The target is an antibiotic biosynthesis monooxygenase from Cytophagales.

Target sequence: MITRIVKMYFSEETAPLFLEIFEKHKVAIRNFPGCSHLQLVKEMDVPNCYCTVSRWDRQQSLENYRDSELFITVWRQVKPLFIRKTDAFSLEDFITVA

Starting nanobody, numbered sequentially along the chain: QVQLVESGGGSVQAGGSLRLSCAASGSTSGIFVNGWYRQAPGKQRELVAAITSDGLTNYADFVKGRFTISRDNAKNTVYLQMNSLKPEDTAVYYCKALKRPYDDDYGPEEYWGQGTQVTVSS

Modelled complex:
């Protein structure tokens, strides 16, 4: 199980545009083969900073998503809205406490 | 260096219309967002509308359906068409531009106009 974290930085002007794009595509992303979780969270105390938290059954499923037309279409629209480089990384399950 | 000059403000009766213009000059290459803000006396400056170089627009909730932002790239000019004006729209209106710096490690450069007064009487 892979957790993918993508932290994105927007301006007051561009954050609402990102939210519209996410709203339009969120169900398609969530239903992509191998995706089991998709959440959009806000960074506390940092204006217009949003983070996606997604979970994938395996690394190949995440790679298939990132190579997909869905990802390319969404990213092409979102990337121009950033005010600085994203922070993004993948995590694999290690220890889970129930 | 970018300079922004607003025009088209003035006085109008409630229900009337105005069209604001924001002409950009100087090093305008790399502007990727334009916006209109307003500030009424004793209030904080607030976003009214924004447009990207790709033509995506967004509007504050309080102006939905009444205002339209547009851009004429050939003239480096951004417009705000303001219809169905209300007394609460009375404010100084400012245009803003965001420009990407040459080095992506810095945040965008912000440029502001000096503002144009809009007064809406009952």
């Amino acid at each position: 199980m892979i957790t993918r974290i993508v932290k994105m930085y927007f301006s007051e002007e561009t954050a609402p545009l990102f939210l519209e794009i996410f709203e339009k595509h969120k169900v398609a992303i969530r239903n992509f083969p191998g995706c089991s979780h998709l959440q959009l969270v806000k960074e506390m105390d940092v204006p217009n900073c949003y983070c996606t938290v997604s979970r994938w059954d395996r690394q190949q499923s995440l790679e298939n998503y990132r190579d997909s037309e869905l990802f390319i279409t969404v990213w092409r629209q979102v990337k121009p809205l950033f005010i600085r480089k994203t922070d993004a990384f993948s995590l694999e399950d290690f220890i889970t406490v129930a | 260096q970018v300079q922004l000059v607003e025009s088209g403000g003035g006085s109008v009766q409630a229900g009337g219309s105005l069209r604001l213009s924001c002409a950009a000059s100087g090093s305008t290459s790399g502007i990727f967002v334009n916006g209109w803000y307003r500030q009424a006396p004793g209030k904080q400056r607030e976003l009214v509308a924004a447009i990207t170089s790709d033509g995506l627009t967004n509007y504050a909730d309080f102006v939905k359906g009444r205002f339209t932002i547009s851009r004429d790239n050939a003239k480096n000019t951004v417009y705000l068409q303001m219809n169905s004006l209300k007394p609460e729209d009375t404010a100084v209106y400012y245009c803003k531009a965001l420009k990407r710096p040459y080095d992506d490690d810095y945040g965008p450069e912000e440029y502001w106009g000096q503002g144009t007064q809009v007064t809406v009487s009952s």

Every structure and effect on binding described here is a computed prediction, not an experimental measurement.

## Trial 1

What does N58R in the nanobody's CDR2 do? It is predicted to weaken binding sharply. N58 hydrogen-bonds to the backbone of target E13 and rests against target P16 and L17, whereas the variant has no reliable pose. Arginine is probably too long to reproduce that close fit.

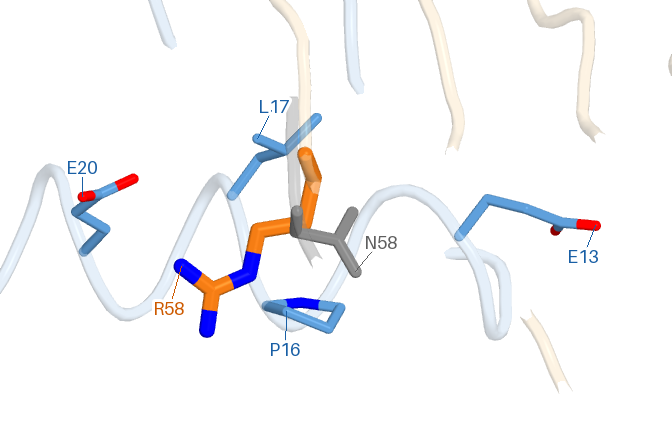
N58R near target E13, P16 and L17, with the old side chain gray, the new one orange and target residues blue. Only one of the repeated predictions is pictured each time, with dashes for its possible hydrogen bonds; only those that persist from model to model count as bonds in the text.

## Trial 2

How does L98Y in CDR3 fare? It underperforms badly in silico. L98 only grazes target S11 and E13, yet with tyrosine the nanobody cannot be placed with confidence. The ring may crowd this loop of the target.

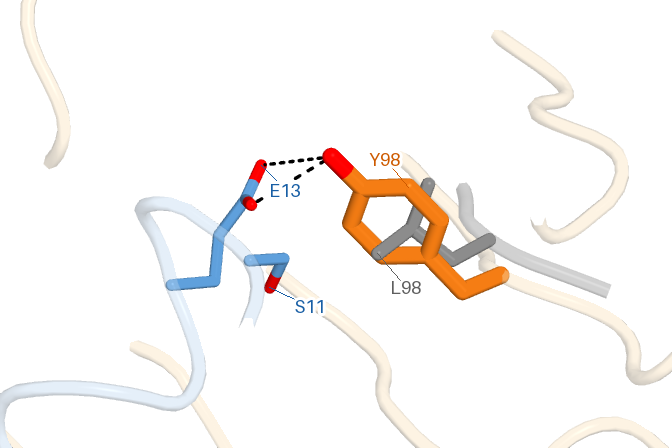
L98Y beside target S11 and E13.

## Trial 3

What happens when CDR2 takes both T52I and D54N? The pair comes out ahead in the prediction and becomes the running best. T52 merely brushes target L17 and L81, while I52 packs against both, as suits a hydrophobic side chain facing helical leucines. N54 sheds a negative charge and lightly touches target Q77 as well as P80, which D54 already grazes. Either swap could be responsible.

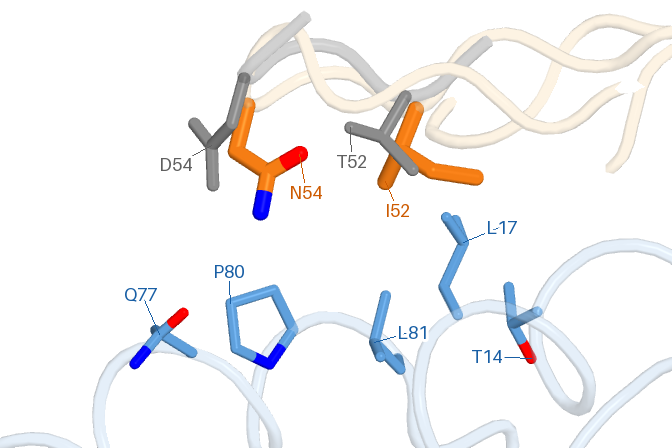
T52I and D54N near target L17, Q77, P80 and L81.

## Trial 4

What follows from V33N in CDR1? The variant is predicted to bind far more weakly. V33 lies against target E13, and asparagine leaves no dependable pose. A compact nonpolar neighbor may suit the glutamate's carbon stem better than an amide does.

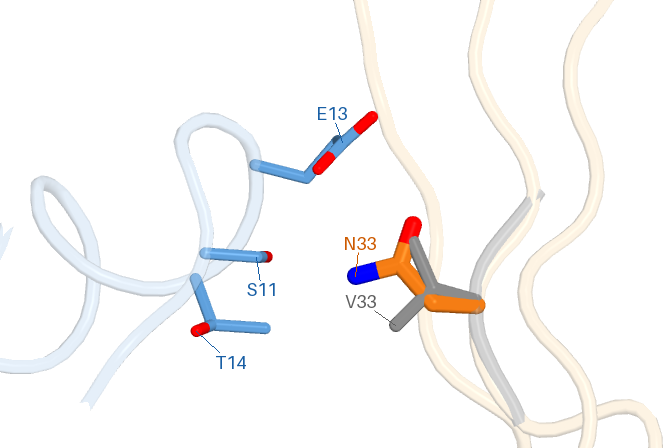
V33N overlaid on the earlier design's pose, near target S11, E13 and T14.

## Trial 5

Does G107S in CDR3 matter? Predicted binding is essentially unchanged, so the swap is not kept. Neither glycine nor serine makes lasting contact with the target, and the loop appears to tolerate a small side chain here.

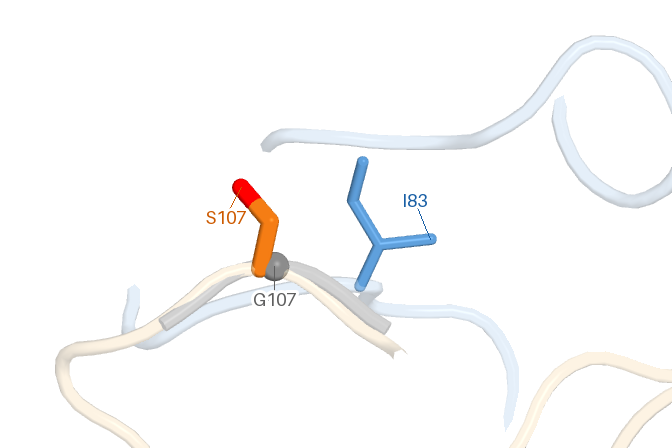
G107S with target I83.

## Trial 6

How does D105T, also in CDR3, compare? It outperforms the running best in silico and is carried forward. Neither residue stays in touch with the target, so contacts do not explain the gain. Removing a negative charge or altering the loop's preferred shape might contribute.

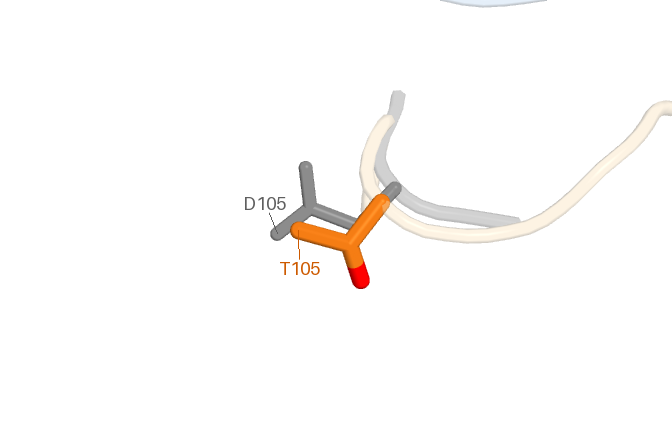
D105T, with no target residue near enough to draw.

## Trial 7

What is the effect of K96R in CDR3? It comes out far behind in the prediction. Like lysine, arginine packs against target E13 and forms a salt bridge with it, and binder I52 even gains contact with target T14. The contacts give no clear cause, though arginine's broader tip may fit less comfortably around the glutamate.

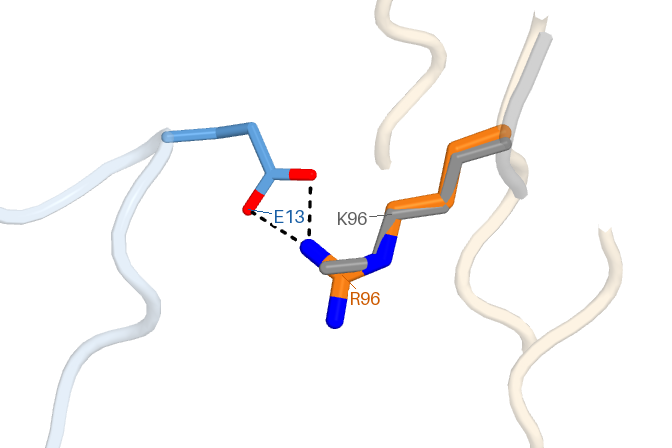
K96R beside target E13.

## Trial 8

How do L56V in CDR2 and P108F in CDR3 fare together? They are predicted to weaken binding greatly. L56 skims target L17 and L81, while the shorter valine reaches only L17. F108 lies against target I83, as proline does.

Elsewhere, binder Y106 gains packing against target R84 and K85, but binder F32 loses its hold on target I83, and binder N54 on target P80. The loops may have shifted, although neither swap can be singled out.

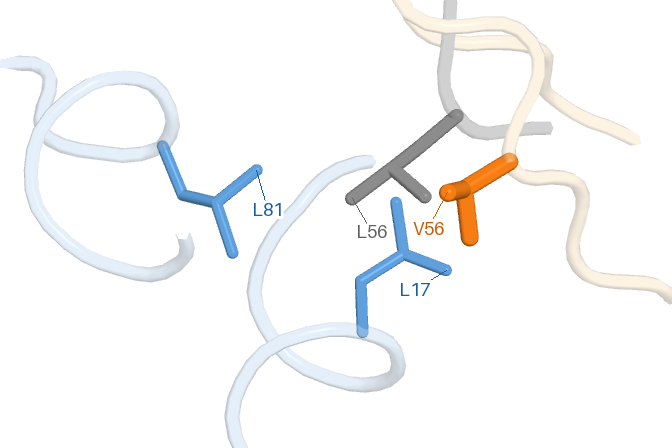
L56V near target L17 and L81.

## Trial 9

What about L98A in CDR3? It underperforms by a wide margin in silico. Leucine's light touch on target S11 and E13 gives way to an uncertain pose. Since both a smaller and a larger residue fare poorly, leucine may fill a space that supports the surrounding interface.

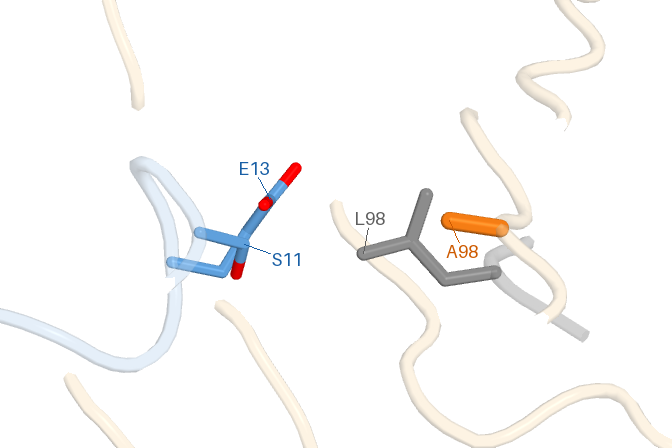
L98A beside target S11 and E13.

## Trial 10

What comes of F32W in CDR1 together with Y106L in CDR3? The design is predicted to bind more tightly and becomes the running best. W32 keeps phenylalanine's packing against target I83 and adds a hydrogen bond to the backbone of target P80, made possible by its ring NH. L106 gives up tyrosine's faint contact with target I83 and R84. The new bond is a plausible cause, but neither swap is tested alone.

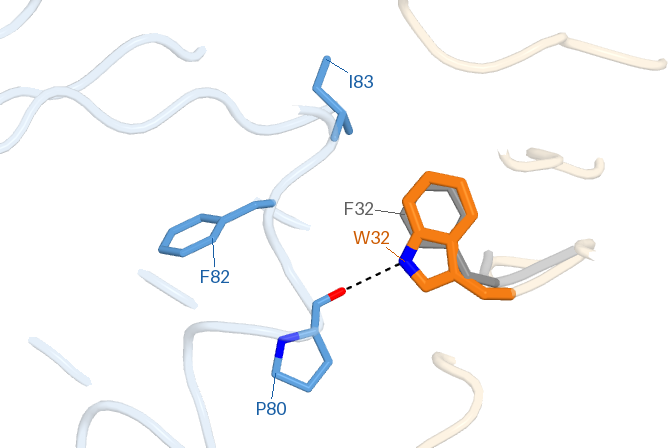
F32W near target P80, F82 and I83.

## Trial 11

How does W32Y in CDR1 fare alongside T57I in CDR2? This pair comes out behind in the prediction. Y32 only grazes target P80, F82 and I83, losing tryptophan's hydrogen bond and firm packing. Position 57 brushes target L17 with either residue. That points toward the loss of tryptophan, without clearing T57I.

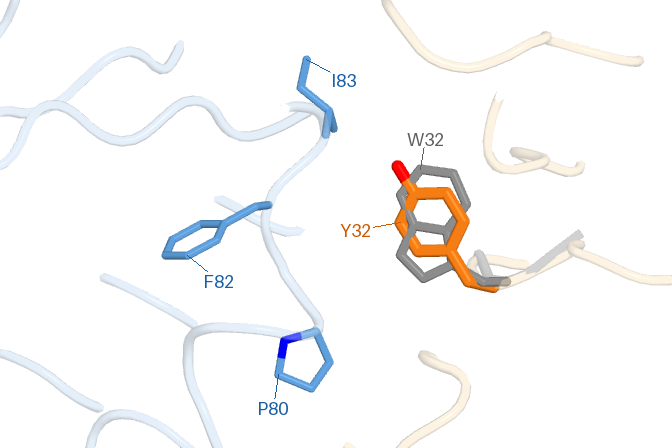
W32Y near target P80, F82 and I83.

## Trial 12

What does G107S do in the present running best? It performs about equally in silico and is left out. Position 107 still has no stable contact with the target. Binder D104 gains a backbone-to-backbone hydrogen bond with target K85, with no evident benefit overall.

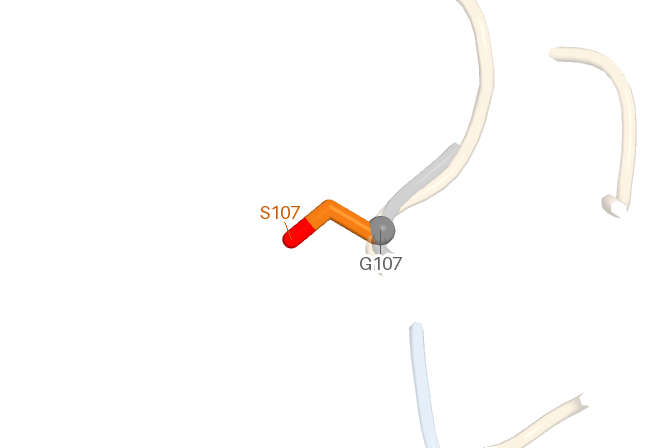
G107S, with no target residue within drawing range.

## Trial 13

What results from I52E in CDR2 combined with R100F in CDR3? Predicted binding is much weaker. I52 packs against target L17 and L81, and R100 hydrogen-bonds to the backbone of target F82, but the variant has no trustworthy pose. Glutamate would put a charge against leucines, and phenylalanine's side chain cannot donate a hydrogen bond, so either could be costly.

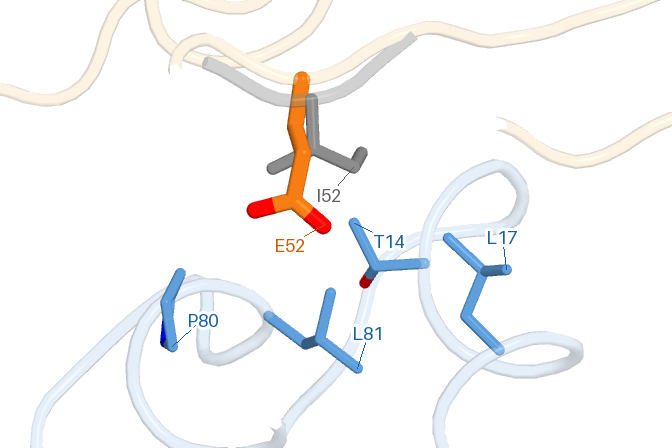
I52E overlaid on the earlier design's pose, near target L17 and L81.

## Trial 14

How does P101R in CDR3 turn out? It is predicted to strengthen binding and joins the running best. Neither proline nor arginine holds a contact with the target, but binder D104 now packs against target K85 and forms a backbone-to-backbone hydrogen bond with it. Removing proline may let the loop settle differently. The same bond brings no gain in trial 12, so it is unlikely to be the whole explanation.

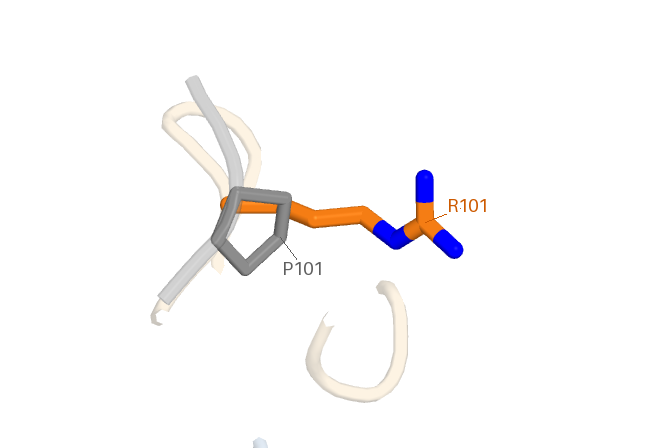
P101R, with no target residue close enough to show.

## Trial 15

What happens with L56Y in CDR2 plus R100Y in CDR3? The variant falls far behind in the prediction. Y56 packs against target Q77 but loses leucine's light contact with target L17 and L81. Y100 fails to keep arginine's hydrogen bond to the backbone of target F82, and binder N54 loses its packing against target P80. The lost bond may matter, though R100 is never changed alone.

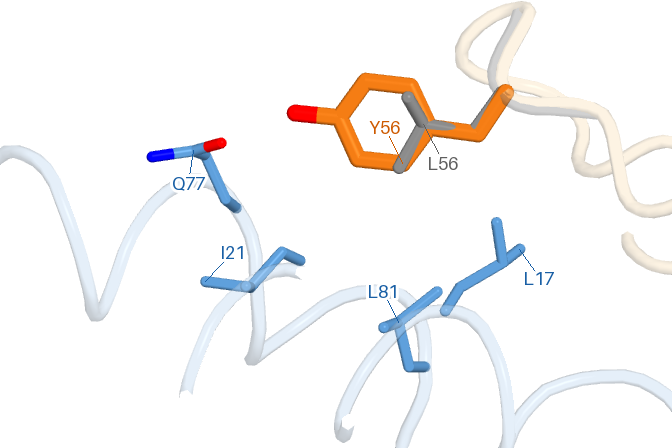
L56Y near target L17, Q77 and L81.

## Trial 16

What is the effect of D104N in CDR3? The prediction is about level, and D104 stays. Asparagine loses the packing against target K85 but keeps the hydrogen bond, which runs between backbones and needs no particular side chain. The negative charge here seems dispensable.

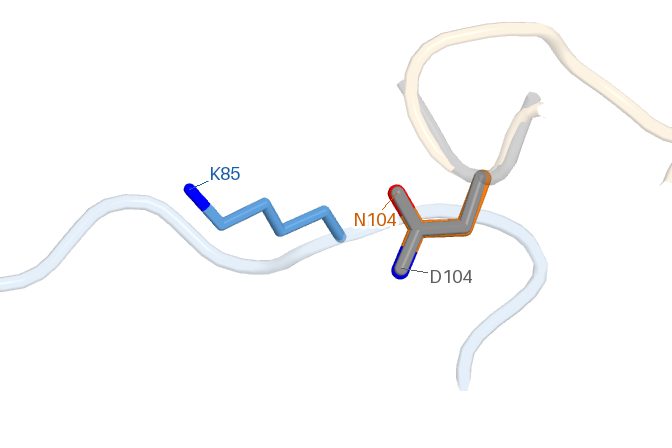
D104N beside target K85.

## Trial 17

How does L98I in CDR3 compare? It is predicted to bind much more weakly. Isoleucine still skims target S11 and E13 but no longer reaches I83. Binder W32 gains packing against target S11, T14 and L81, while binder Y37, L47 and I52 lose theirs against target E13, E12 and L81, respectively. Branching closer to the backbone may be enough to shift how the nanobody sits.

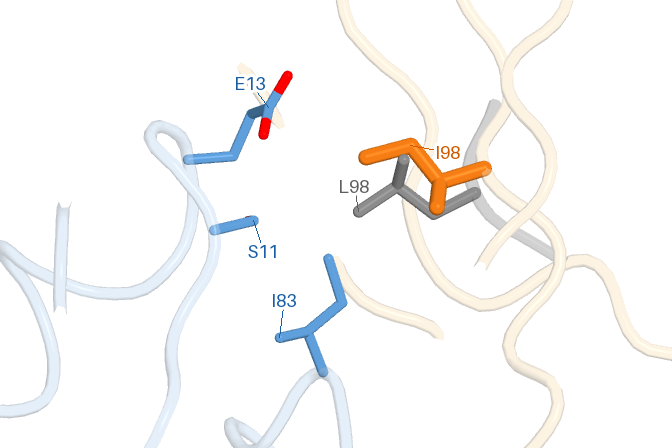
L98I near target S11, E13 and I83.

## Trial 18

What does L98Y do in the present running best? It underperforms heavily in silico. Where leucine makes only glancing contact, tyrosine packs against target S11 and E13 and hydrogen-bonds to E13. Meanwhile, binder Y37 loses packing against target E12, and binder K96 against target E13. The ring apparently gains its contacts at its neighbors' expense.

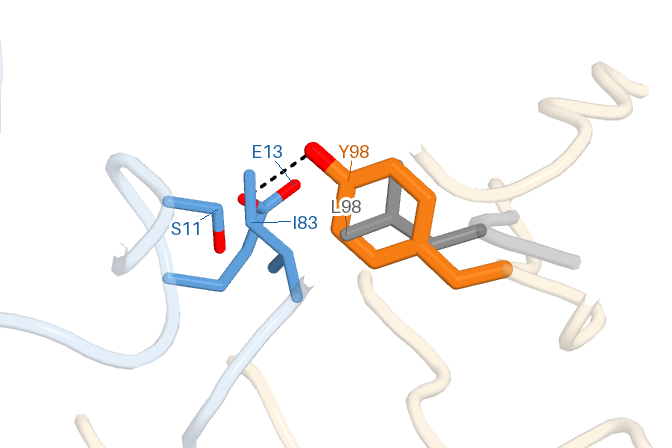
L98Y near target S11, E13 and I83.

## Trial 19

How do I52K and N58S fare together in CDR2? They come out far behind in the prediction. I52 packs against target L17 and L81, while N58 bonds to the backbone of target E13 and rests against P16 and L17. The variant has no convincing pose. Lysine brings charge to a hydrophobic patch and serine may be too short, but their effects cannot be separated.

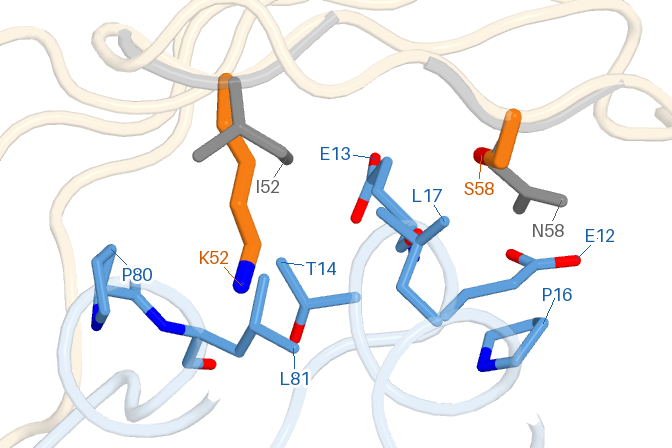
I52K and N58S overlaid on the earlier design's pose, near target E13, P16, L17 and L81.

## The resulting design

The overall best is the design from trial 14, carrying F32W, T52I, D54N, P101R, D105T and Y106L. It far outperforms the starting nanobody in silico, and its interface is predicted with confidence.

Final sequence: QVQLVESGGGSVQAGGSLRLSCAASGSTSGIWVNGWYRQAPGKQRELVAAIISNGLTNYADFVKGRFTISRDNAKNTVYLQMNSLKPEDTAVYYCKALKRRYDDTLGPEEYWGQGTQVTVSS

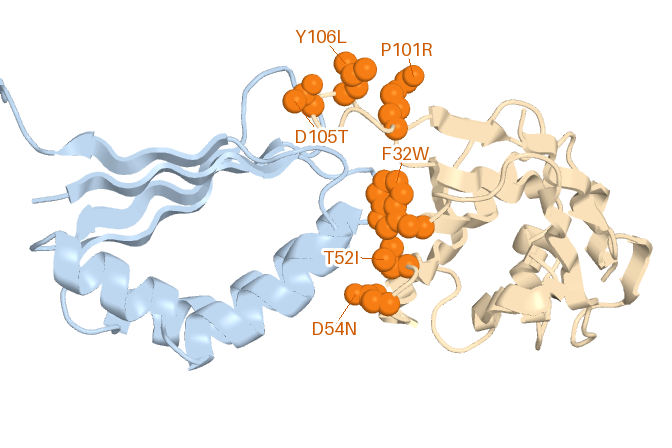
The final complex, with the target pale blue, the binder pale orange and side chains that differ from the start as orange spheres.

## What this target wants

The predictions favor a close fit around target E13. Binder K96 supplies a salt bridge, Y37 hydrogen-bonds to both target E12 and E13, and nonpolar V33, L47 and A50 pack around the site. Binder N58 bonds to the glutamate's backbone, and L98 appears to provide just the right shape nearby.

Against target L17 and L81, they favor a hydrophobic residue such as binder I52, with N54 resting on target P80. Along target P80 to I83, the preferred design uses W32 and R100 as hydrogen-bond donors to the backbone, with W32 and P108 packing against target I83. Support for these choices comes from paired swaps, so it is less certain.

Binder position 104 meets target K85 through its backbone and accepts aspartate or asparagine. R101 and T105 are favored without steady contacts of their own.

The predictions argue against replacing L98 or N58, putting asparagine at 33 or using arginine at 96. More tentatively, they disfavor charge at 52 and aromatic rings at 100. An added contact is no guarantee of better predicted binding, especially when existing ones are lost.